# Fitting a nanobody to mitochondrial elongation factor Ts

How can a binder cover oily side chains without stranding the charges beside them? That is the problem at this site on mitochondrial elongation factor Ts (tsfm) from Dictyostelium discoideum, where helices and loops mix hydrophobic, acidic and basic residues.

Target sequence: PTELVVQLRKKTQSPVQECKKALQASNNDMDGAIKWLLEKGKATAEKLKSRVSAEGIISVLVDSGSGKAVILEMNSETDFVSRGDIFRNLARDISKATLSNPISGGKLAENGILELDPTQVENIYPIKINITNEDGVAEEMTIKDSIVRIVSKLRENIVIRRASFIQPLNNNNNNSKSYISSYAHDSTSEKKDVGRLGSIVQFEYQGDCNNMNSLKEFANQLAIHIVSNSPSVVTVNDIPSSVLEECKNNNKNPESLYDDMVLYEQSYMYSPDHSVKQYLEILSEKLGIKNLSVKTFRRYAIGETAERV

Starting nanobody (VHH): QLQLVESGGGLVQAGGSMRLSCAASGTFSDYVMGWHRQAPGKQRELVARIYYASTDYDDSVKGRFTISRDNTKNTVYLQMNSLKVEDTAVYYCAAGMYMGYNSGWEYDYWGQGTQVTVSS

Backbone model:
């Protein structure tokens, strides 16, 4: 009946024809029809998994209280979906759920960052989402199920391509302090938490900073520098041996790689007469702290991994 | 049932501007809202559509027309600039569920239309 279709459509935000099919299949039982639509959504998501998803956004989130951060790439098939609030809010909610829940697994890098497999992220519970994206109550589910729900609504494949997670420093004996900054570049949003480019940066230092506002300002500026200048490693010693071998095999000086790859060797965007390393030393002295350094960073750009396929 | 009422049409000289409004009888924030037009003897065609922050335009109107929405007033707008004689048509407001970018566009609700006539 028409009234049940209207009610089901309001509850599920499903097309009218699918609501009619669900009610017919369920003998006009509303709970059965809702279940039918959920199972249909799972089947639709499976059908769409093979589609190429090269558009998307980068989500960054820092929890200053716990010293954690995440950077996440989520892809869609079209930029129409990736510019939409439903897609972007899902990415924000996934990042929040990732920070709020215990992370089991992941590959721990030497500098304390975890490279998360998309399946590990998908298994996180709970994520709280508002599927109606209006006045509905937030629902709890796994991240995997939230993606299935949104794919059935948006009719495009949505994938988590990658994620990196910064953990708090574990430094029982050296009294080190940590600060994390982030930046996302997005021409369509005033918020700096989602965009087509993004970075997270973890700093380490000792001592009492005499001007935290200056440290925070620098940290935010370095996150922007990283987005703009695309370094891949912090120091020269971090350059992978395979890259050095390739350089030598082509009879090139390894130093030709420094400005392109090595954060510390780059001219600092906000003080170009100094390298990033030099500026860290200057700022460390100015702030009355010791050994201000970048412990780790990650930079993501939409499509950079898909281009290599 | 969502009811849609267009307004703002009329006669305008080529090169001029006009703003159409579409008032909805209820909340439409989660709908795809669109403007379509039908010129005499032609099929109805998409002009512009909006879903949250995302907009999409027919190539014939890109750069000249802007779709926008005001959820507090339950109203969608079409700002039409640099109007041409070939923009003459009945303009319809429509609302429906988003079915995917590359899918057929189906709308559940349509307005009655408003005439736009561009004179040379």
């Amino acid at each position: 009946p028409t009234e049940l279709v209207v009610q089901l459509r309001k509850k599920t935000q499903s097309p009218v024809q699918e609501c009619k099919k669900a009610l017919q299949a369920s003998n006009n039982d509303m709970d059965g029809a809702i279940k039918w639509l959920l199972e249909k959504g799972k089947a639709t998501a499976e059908k769409l998994k093979s589609r190429v998803s090269a558009e998307g956004i980068i989500s960054v989130l820092v929890d200053s209280g716990s010293g954690k951060a995440v950077i996440l790439e989520m892809n869609s098939e079209t930029d129409f979906v990736s510019r939409g609030d439903i897609f972007r809010n899902l990415a924000r909610d996934i990042s929040k759920a990732t920070l709020s829940n215990p992370i089991s697994g992941g590959k721990l890098a030497e500098n304390g960052i975890l490279e998360l497999d998309p399946t590990q992220v998908e298994n996180i519970y709970p994520i709280k989402i508002n599927i109606t994206n209006e006045d509905g109550v937030a629902e709890e589910m796994t991240i995997k199920d939230s993606i299935v729900r949104i794919v059935s609504k948006l009719r495009e494949n949505i994938v988590i391509r990658r994620a990196s997670f910064i953990q708090p420093l574990n430094n029982n004996n050296n009294n080190s302090k940590s600060y994390i900054s982030s930046y996302a570049h997005d021409s369509t949003s005033e918020k700096k938490d989602v965009g087509r480019l993004g970075s997270i940066v973890q700093f380490e230092y000792q001592g009492d900073c005499n001007n935290m506002n200056s440290l925070k300002e620098f940290a935010n500026q370095l996150a922007i520098h990283i987005v703009s200048n695309s370094p891949s490693v912090v120091t020269v010693n971090d350059i992978p041996s395979s890259v050095l071998e390739e350089c030598k095999n082509n009879n090139k000086n390894p130093e030709s790689l420094y400005d392109d790859m090595v954060l510390y060797e780059q001219s600092y965007m906000y003080s170009p007469d100094h390298s990033v390393k030099q500026y860290l030393e200057i700022l460390s002295e100015k702030l009355g702290i010791k050994n201000l350094s970048v412990k780790t960073f990650r930079r993501y750009a939409i499509g950079e991994t898909a281009e290599r396929v | 049932q969502l009811q849609l009422v267009e307004s703002g049409g009329g006669l305008v000289q080529a090169g001029g501007s006009m703003r159409l409004s579409c008032a909805a009888s209820g909340t439409f924030s989660d709908y795809v809202m669109g403007w379509h037009r039908q010129a005499p003897g032609k099929q109805r065609e998409l002009v512009a559509r909006i879903y949250y922050a995302s907009t999409d335009y027919d190539d014939s109107v890109k750069g000249r027309f802007t779709i926008s929405r005001d959820n507090t007033k339950n109203t969608v707008y079409l700002q039409m600039n640099s109007l041409k004689v070939e923009d003459t048509a009945v303009y319809y407001c429509a609302a429906g569920m988003y079915m995917g970018y590359n899918s057929g566009w189906e709308y559940d609700y349509w307005g009655q239309g408003t005439q736009v006539t561009v004179s040379s």

All structures and outcomes here come from computation, and none was measured in an experiment. Residues are numbered sequentially along each chain, not by an antibody scheme. Mutations are always in the nanobody, and each mutant is compared with the template, the best design so far.

## The three binding loops

What does A53->N + Y98->R do to the starting design?

Prediction: The pair, in CDR2 and CDR3, is damaging. Neither the start nor this mutant can be placed reliably on the target, so contacts offer no explanation, and the two effects cannot be separated.

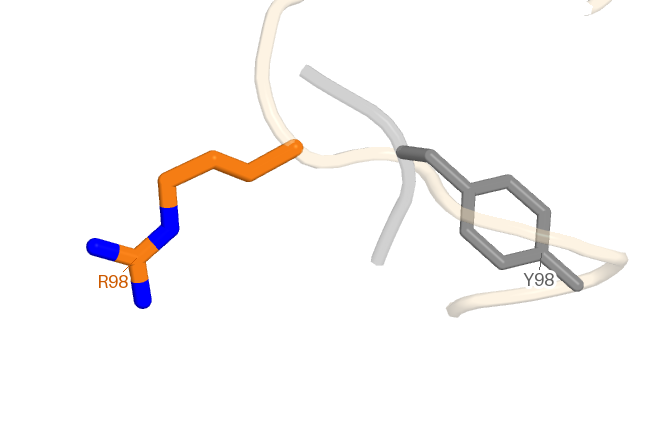
Y98->R is shown with no target residue near enough to draw; close-ups use gray for the old side chain, orange for the new and blue for the target. Here and below, any dashes link polar atoms that lie close in one sampled model; some don't hold up in repeat predictions, and the text doesn't count them.

How does G100->W fare in CDR3?

Prediction: It is expected to be damaging. Tryptophan adds bulk and restricts a backbone that glycine leaves flexible, but with both placements uncertain, the cause is unknown.

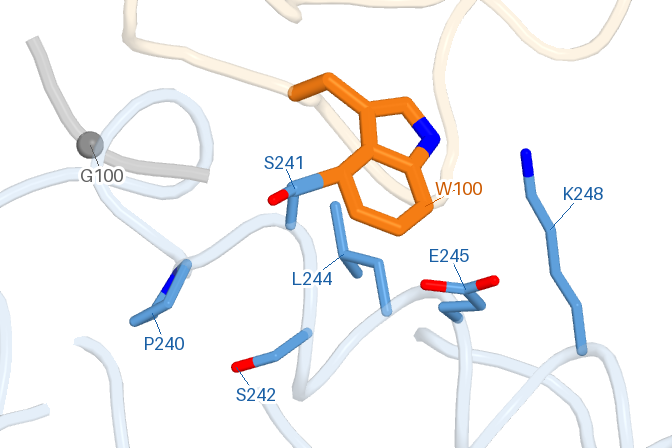
G100->W is shown with target residues including P240, L244 and E245.

What follows from M99->K, one position earlier?

Prediction: This exchange of a hydrophobic side chain for a positive one is damaging. Again there is no dependable binding geometry to interpret, and the start remains the template.

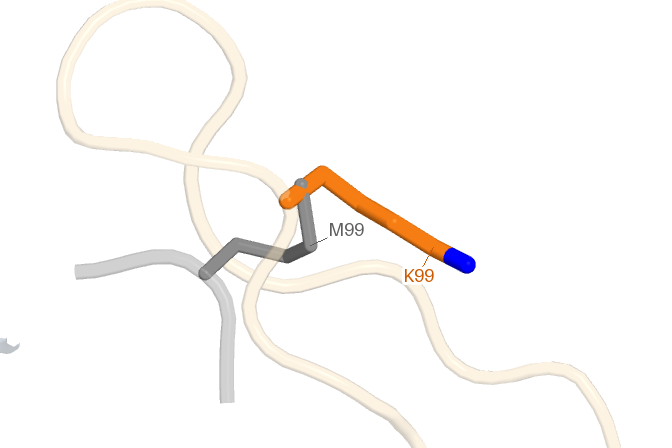
M99->K is shown with no target residue within drawing range.

What is the effect of D30->E + A53->G?

Prediction: The combination is strongly advantageous and becomes the template. The nanobody now takes a well-defined position. E30 in CDR1 grazes target R9, while G53 in CDR2 lightly brushes target R83, G84 and D85. Such faint contacts hardly explain so large a gain. Glycine may let CDR2 settle against the target, or glutamate's extra reach may help, but neither mutation is tested alone.

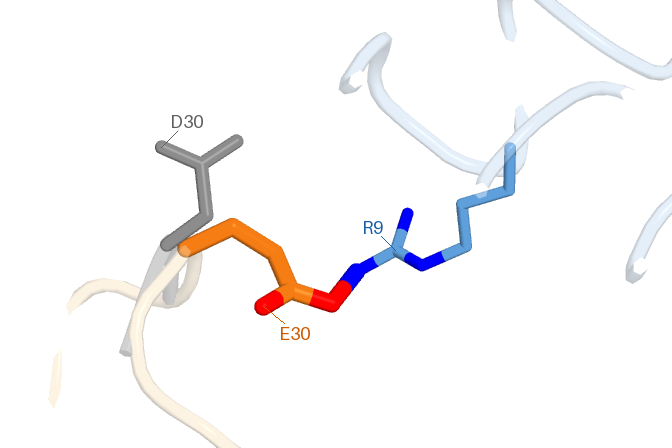
D30->E is shown with target R9.

How does the template respond to N102->T in CDR3?

Prediction: The mutation is severely damaging. N102 only skims target T78, yet with threonine the model no longer settles on a binding position. A branched side chain might disturb the loop's shape; the contact itself explains little.

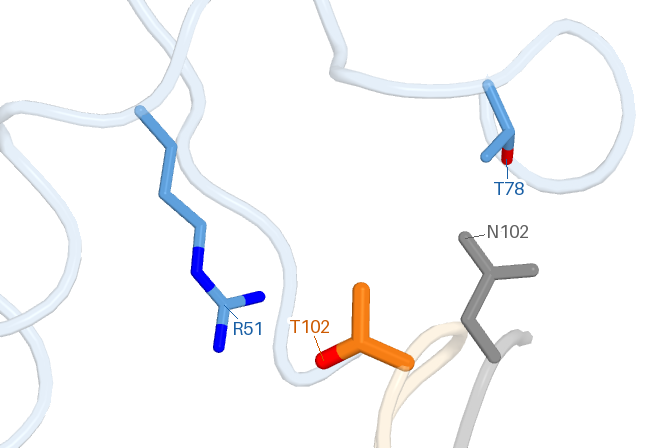
N102->T is shown with target R51 and T78.

## CDR2 along target F80 to I86

What happens with Y52->H?

Prediction: Histidine is strongly damaging. Y52 rests against target I86 and K153, and its backbone hydrogen-bonds to that of target D85. The mutant cannot be placed with confidence. Perhaps the smaller, more polar ring gives up tyrosine's packing without supplying a replacement.

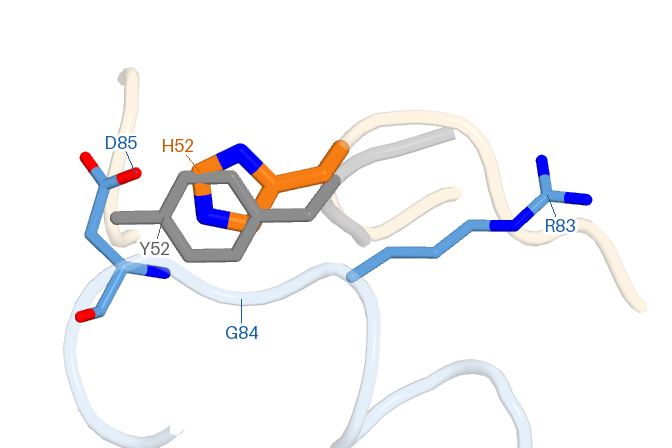
Y52->H is shown with target R83, G84 and D85.

What happens with Y52->S?

Prediction: Serine is advantageous and is carried forward. S52 keeps the backbone pairing with target D85 and the contact with target I86, and adds hydrogen bonds to the backbone of both. Nearby, binder S54 gains packing and a hydrogen bond with target R83.

There are costs: position 52 no longer lies against target K153, binder Y51 loses its hydrogen bond to that lysine's backbone, and binder Y98 leaves target R155. A short side chain whose hydroxyl reaches the target's main chain appears to be worth more than these contacts.

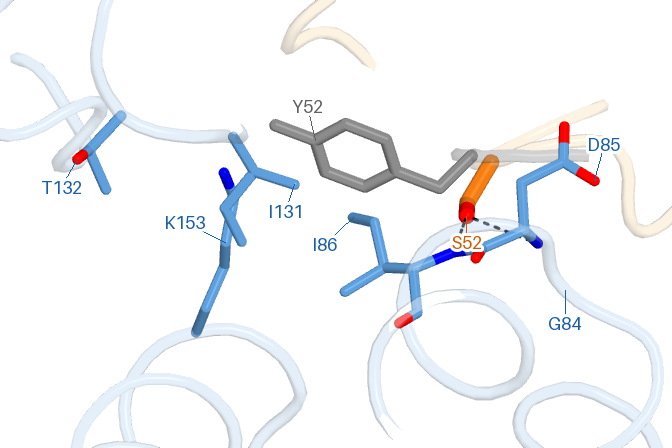
Y52->S is shown with target residues including D85, I86 and K153.

How does S54->G compare with this template?

Prediction: It is highly damaging. S54 nestles against target F80 and R83, hydrogen-bonding to the backbone of the first and to the arginine. With glycine, the complex becomes uncertain. Losing the hydroxyl probably removes an anchor, and the loop may also loosen.

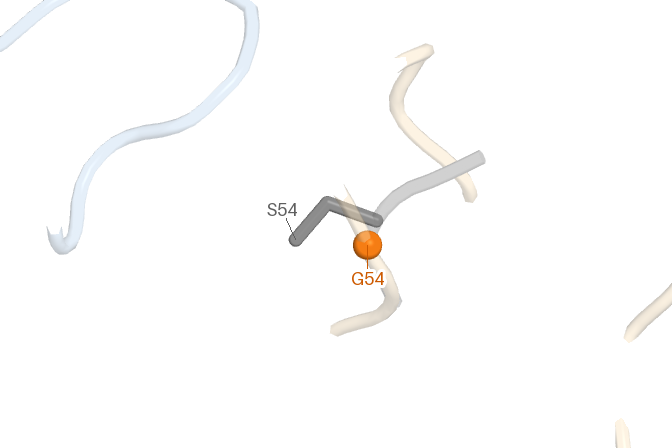
S54->G is shown with no target residue close enough to include.

## CDR3 near target P15

What does M97->L do?

Prediction: Leucine is strongly damaging. It keeps methionine's contact with target P15 and adds target S14, but the nanobody shifts. Binder S52 loses its packing and hydrogen bond with target I86, binder Y98 leaves target F80, and binder E30 approaches the like charge of target D135. New contacts with target T132 and F80 do not appear to compensate. Leucine's branching may fit poorly where an unbranched chain sat.

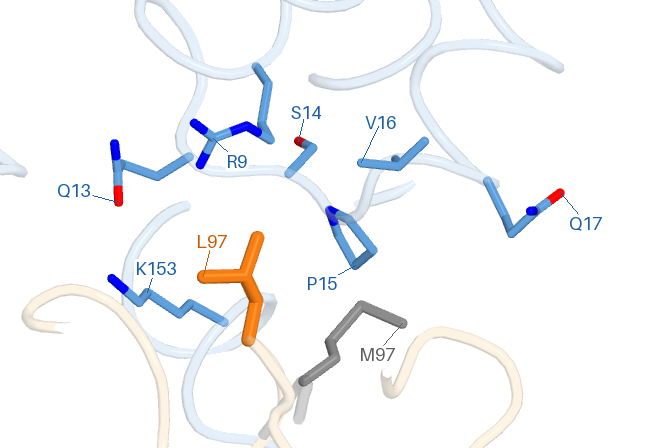
M97->L is shown with target residues including R9, S14 and P15.

What does M97->E do?

Prediction: Glutamate is advantageous and joins the template. Packing against target P15 gives way to a salt bridge with target R9. This suggests that the position suits a flexible, acidic side chain able to reach the nearby positive charge.

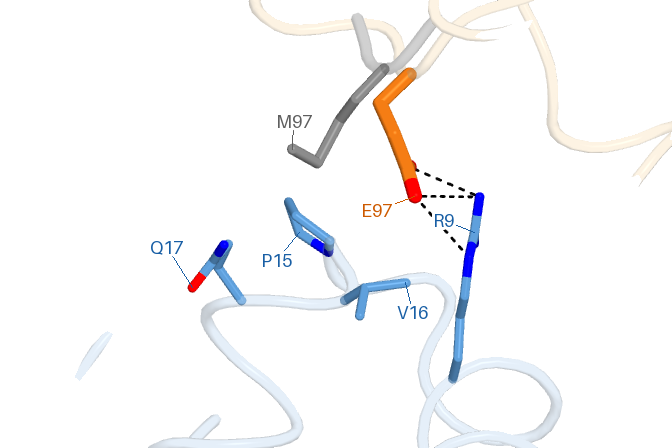
M97->E is shown with target R9, P15, V16 and Q17.

## The backbone contacts of CDR2

What results from S52->M?

Prediction: The mutation is damaging, so serine stays. M52 retains the backbone pairing with target D85 and still touches target I86, but serine's additional hydrogen bonds disappear, as does the one from binder S54 to target R83. Binder E30 gains a hydrogen bond to target N133, and binder E97 meets target P15. On balance, hydrophobic bulk seems a poor substitute for the small hydroxyl.

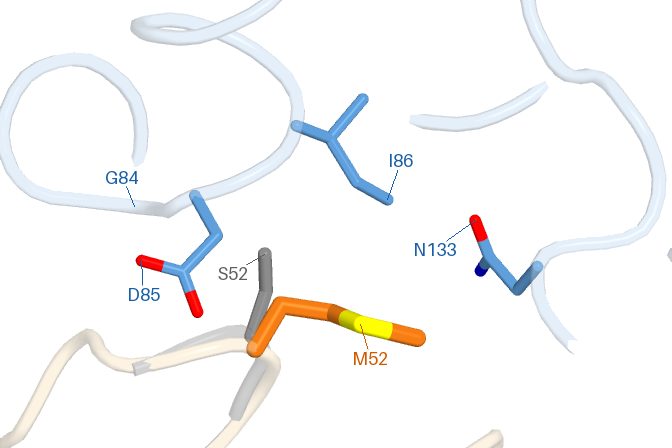
S52->M is shown with target G84, D85, I86 and N133.

How does T55->V fare?

Prediction: Valine is tolerated, with essentially no change, and the template keeps threonine. Both residues bond to target R83 through their own backbone, which may be why the hydroxyl is dispensable. Binder E97 also trades its salt bridge with target R9 for contact with target P15, a caution against crediting that bridge alone for glutamate's benefit.

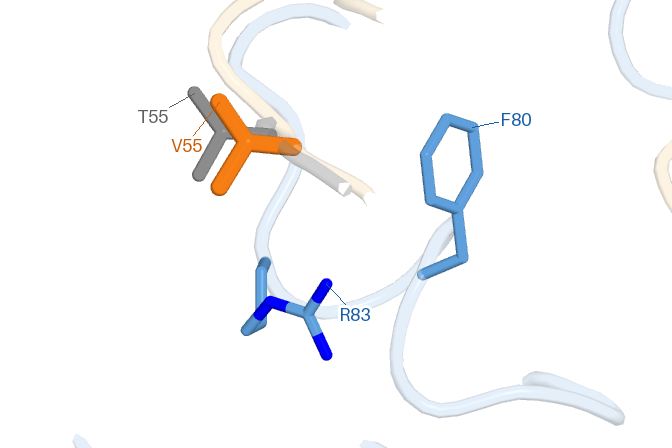
T55->V is shown with target F80 and R83.

## Around target K153 and L154

What is the effect of Y98->T in CDR3?

Prediction: Threonine is severely damaging. Y98 lies against target F80 and L154, whereas T98 meets target R155 and the nanobody moves. Binder Y101 loses target T78 and F80, and binder S54 loses its hydrogen bond to target R83, although other residues gain packing with target E134, F80 and L154. The aromatic ring plausibly spans a hydrophobic patch that threonine is too short to cover.

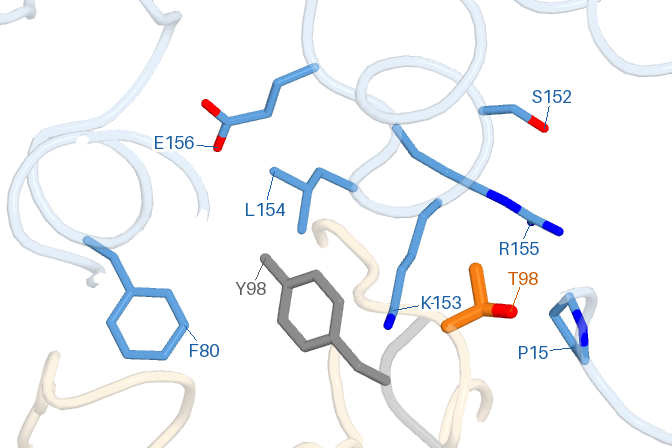
Y98->T is shown with target residues including F80, L154 and R155.

What follows from E30->N + G53->Y?

Prediction: Together they are strongly damaging. In the template, E30 touches target Q13 and forms a salt bridge with target K153, while G53 just grazes target D85. In the repositioned mutant, N30 sits against target I86, and Y53 meets target R88 and bonds through its backbone to target R83.

Binder S52 loses its hydrogen bonds to target D85 and I86. CDR2 bonds instead to the backbone of target R83 and D79, and binder E97 pairs with target K153. Lost charge, added bulk or both could cause this slippage.

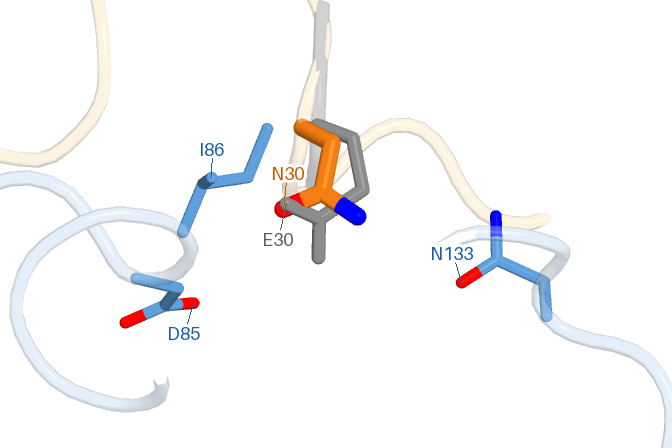
E30->N is shown with target D85, I86 and N133.

## The whole interface

The best design of the series carries D30->E + Y52->S + A53->G + M97->E. It is predicted to be far better than the start, with a confidently modelled interface.

Its sequence: QLQLVESGGGLVQAGGSMRLSCAASGTFSEYVMGWHRQAPGKQRELVARIYSGSTDYDDSVKGRFTISRDNTKNTVYLQMNSLKVEDTAVYYCAAGEYMGYNSGWEYDYWGQGTQVTVSS

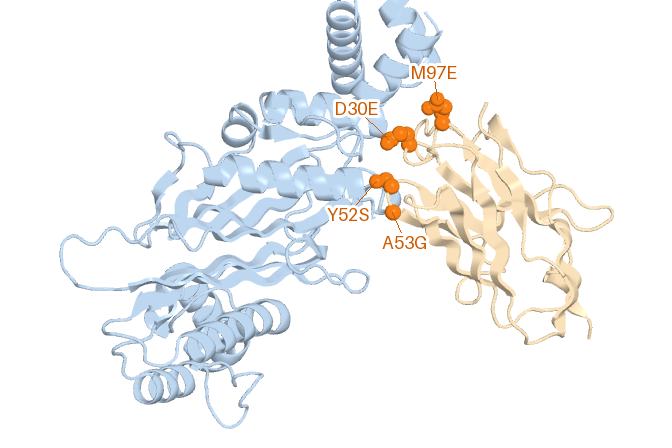
The final complex is shown with the target in pale blue, the binder in pale orange and the side chains that differ from the start as orange spheres.

The predictions favor a compact CDR2 that hydrogen-bonds to the target's backbone, with serines at 52 and 54. Position 55 bonds through its main chain and accepts threonine or valine. Glycine at 53 and glutamate at 30 are favored as a pair.

They also favor aromatic cover for target F80, supplied by binder Y51, Y98, Y101 and W105, though only Y98 is varied here. Around that patch, binder E30 and E97 meet target K153 and R9, and binder M99 covers target P15.

The changes to avoid, by these predictions, are histidine or methionine at 52, glycine at 54, leucine at 97, and threonine at 98 or 102. Lysine at 99 and tryptophan at 100 are also disfavored, though tested only in the starting design.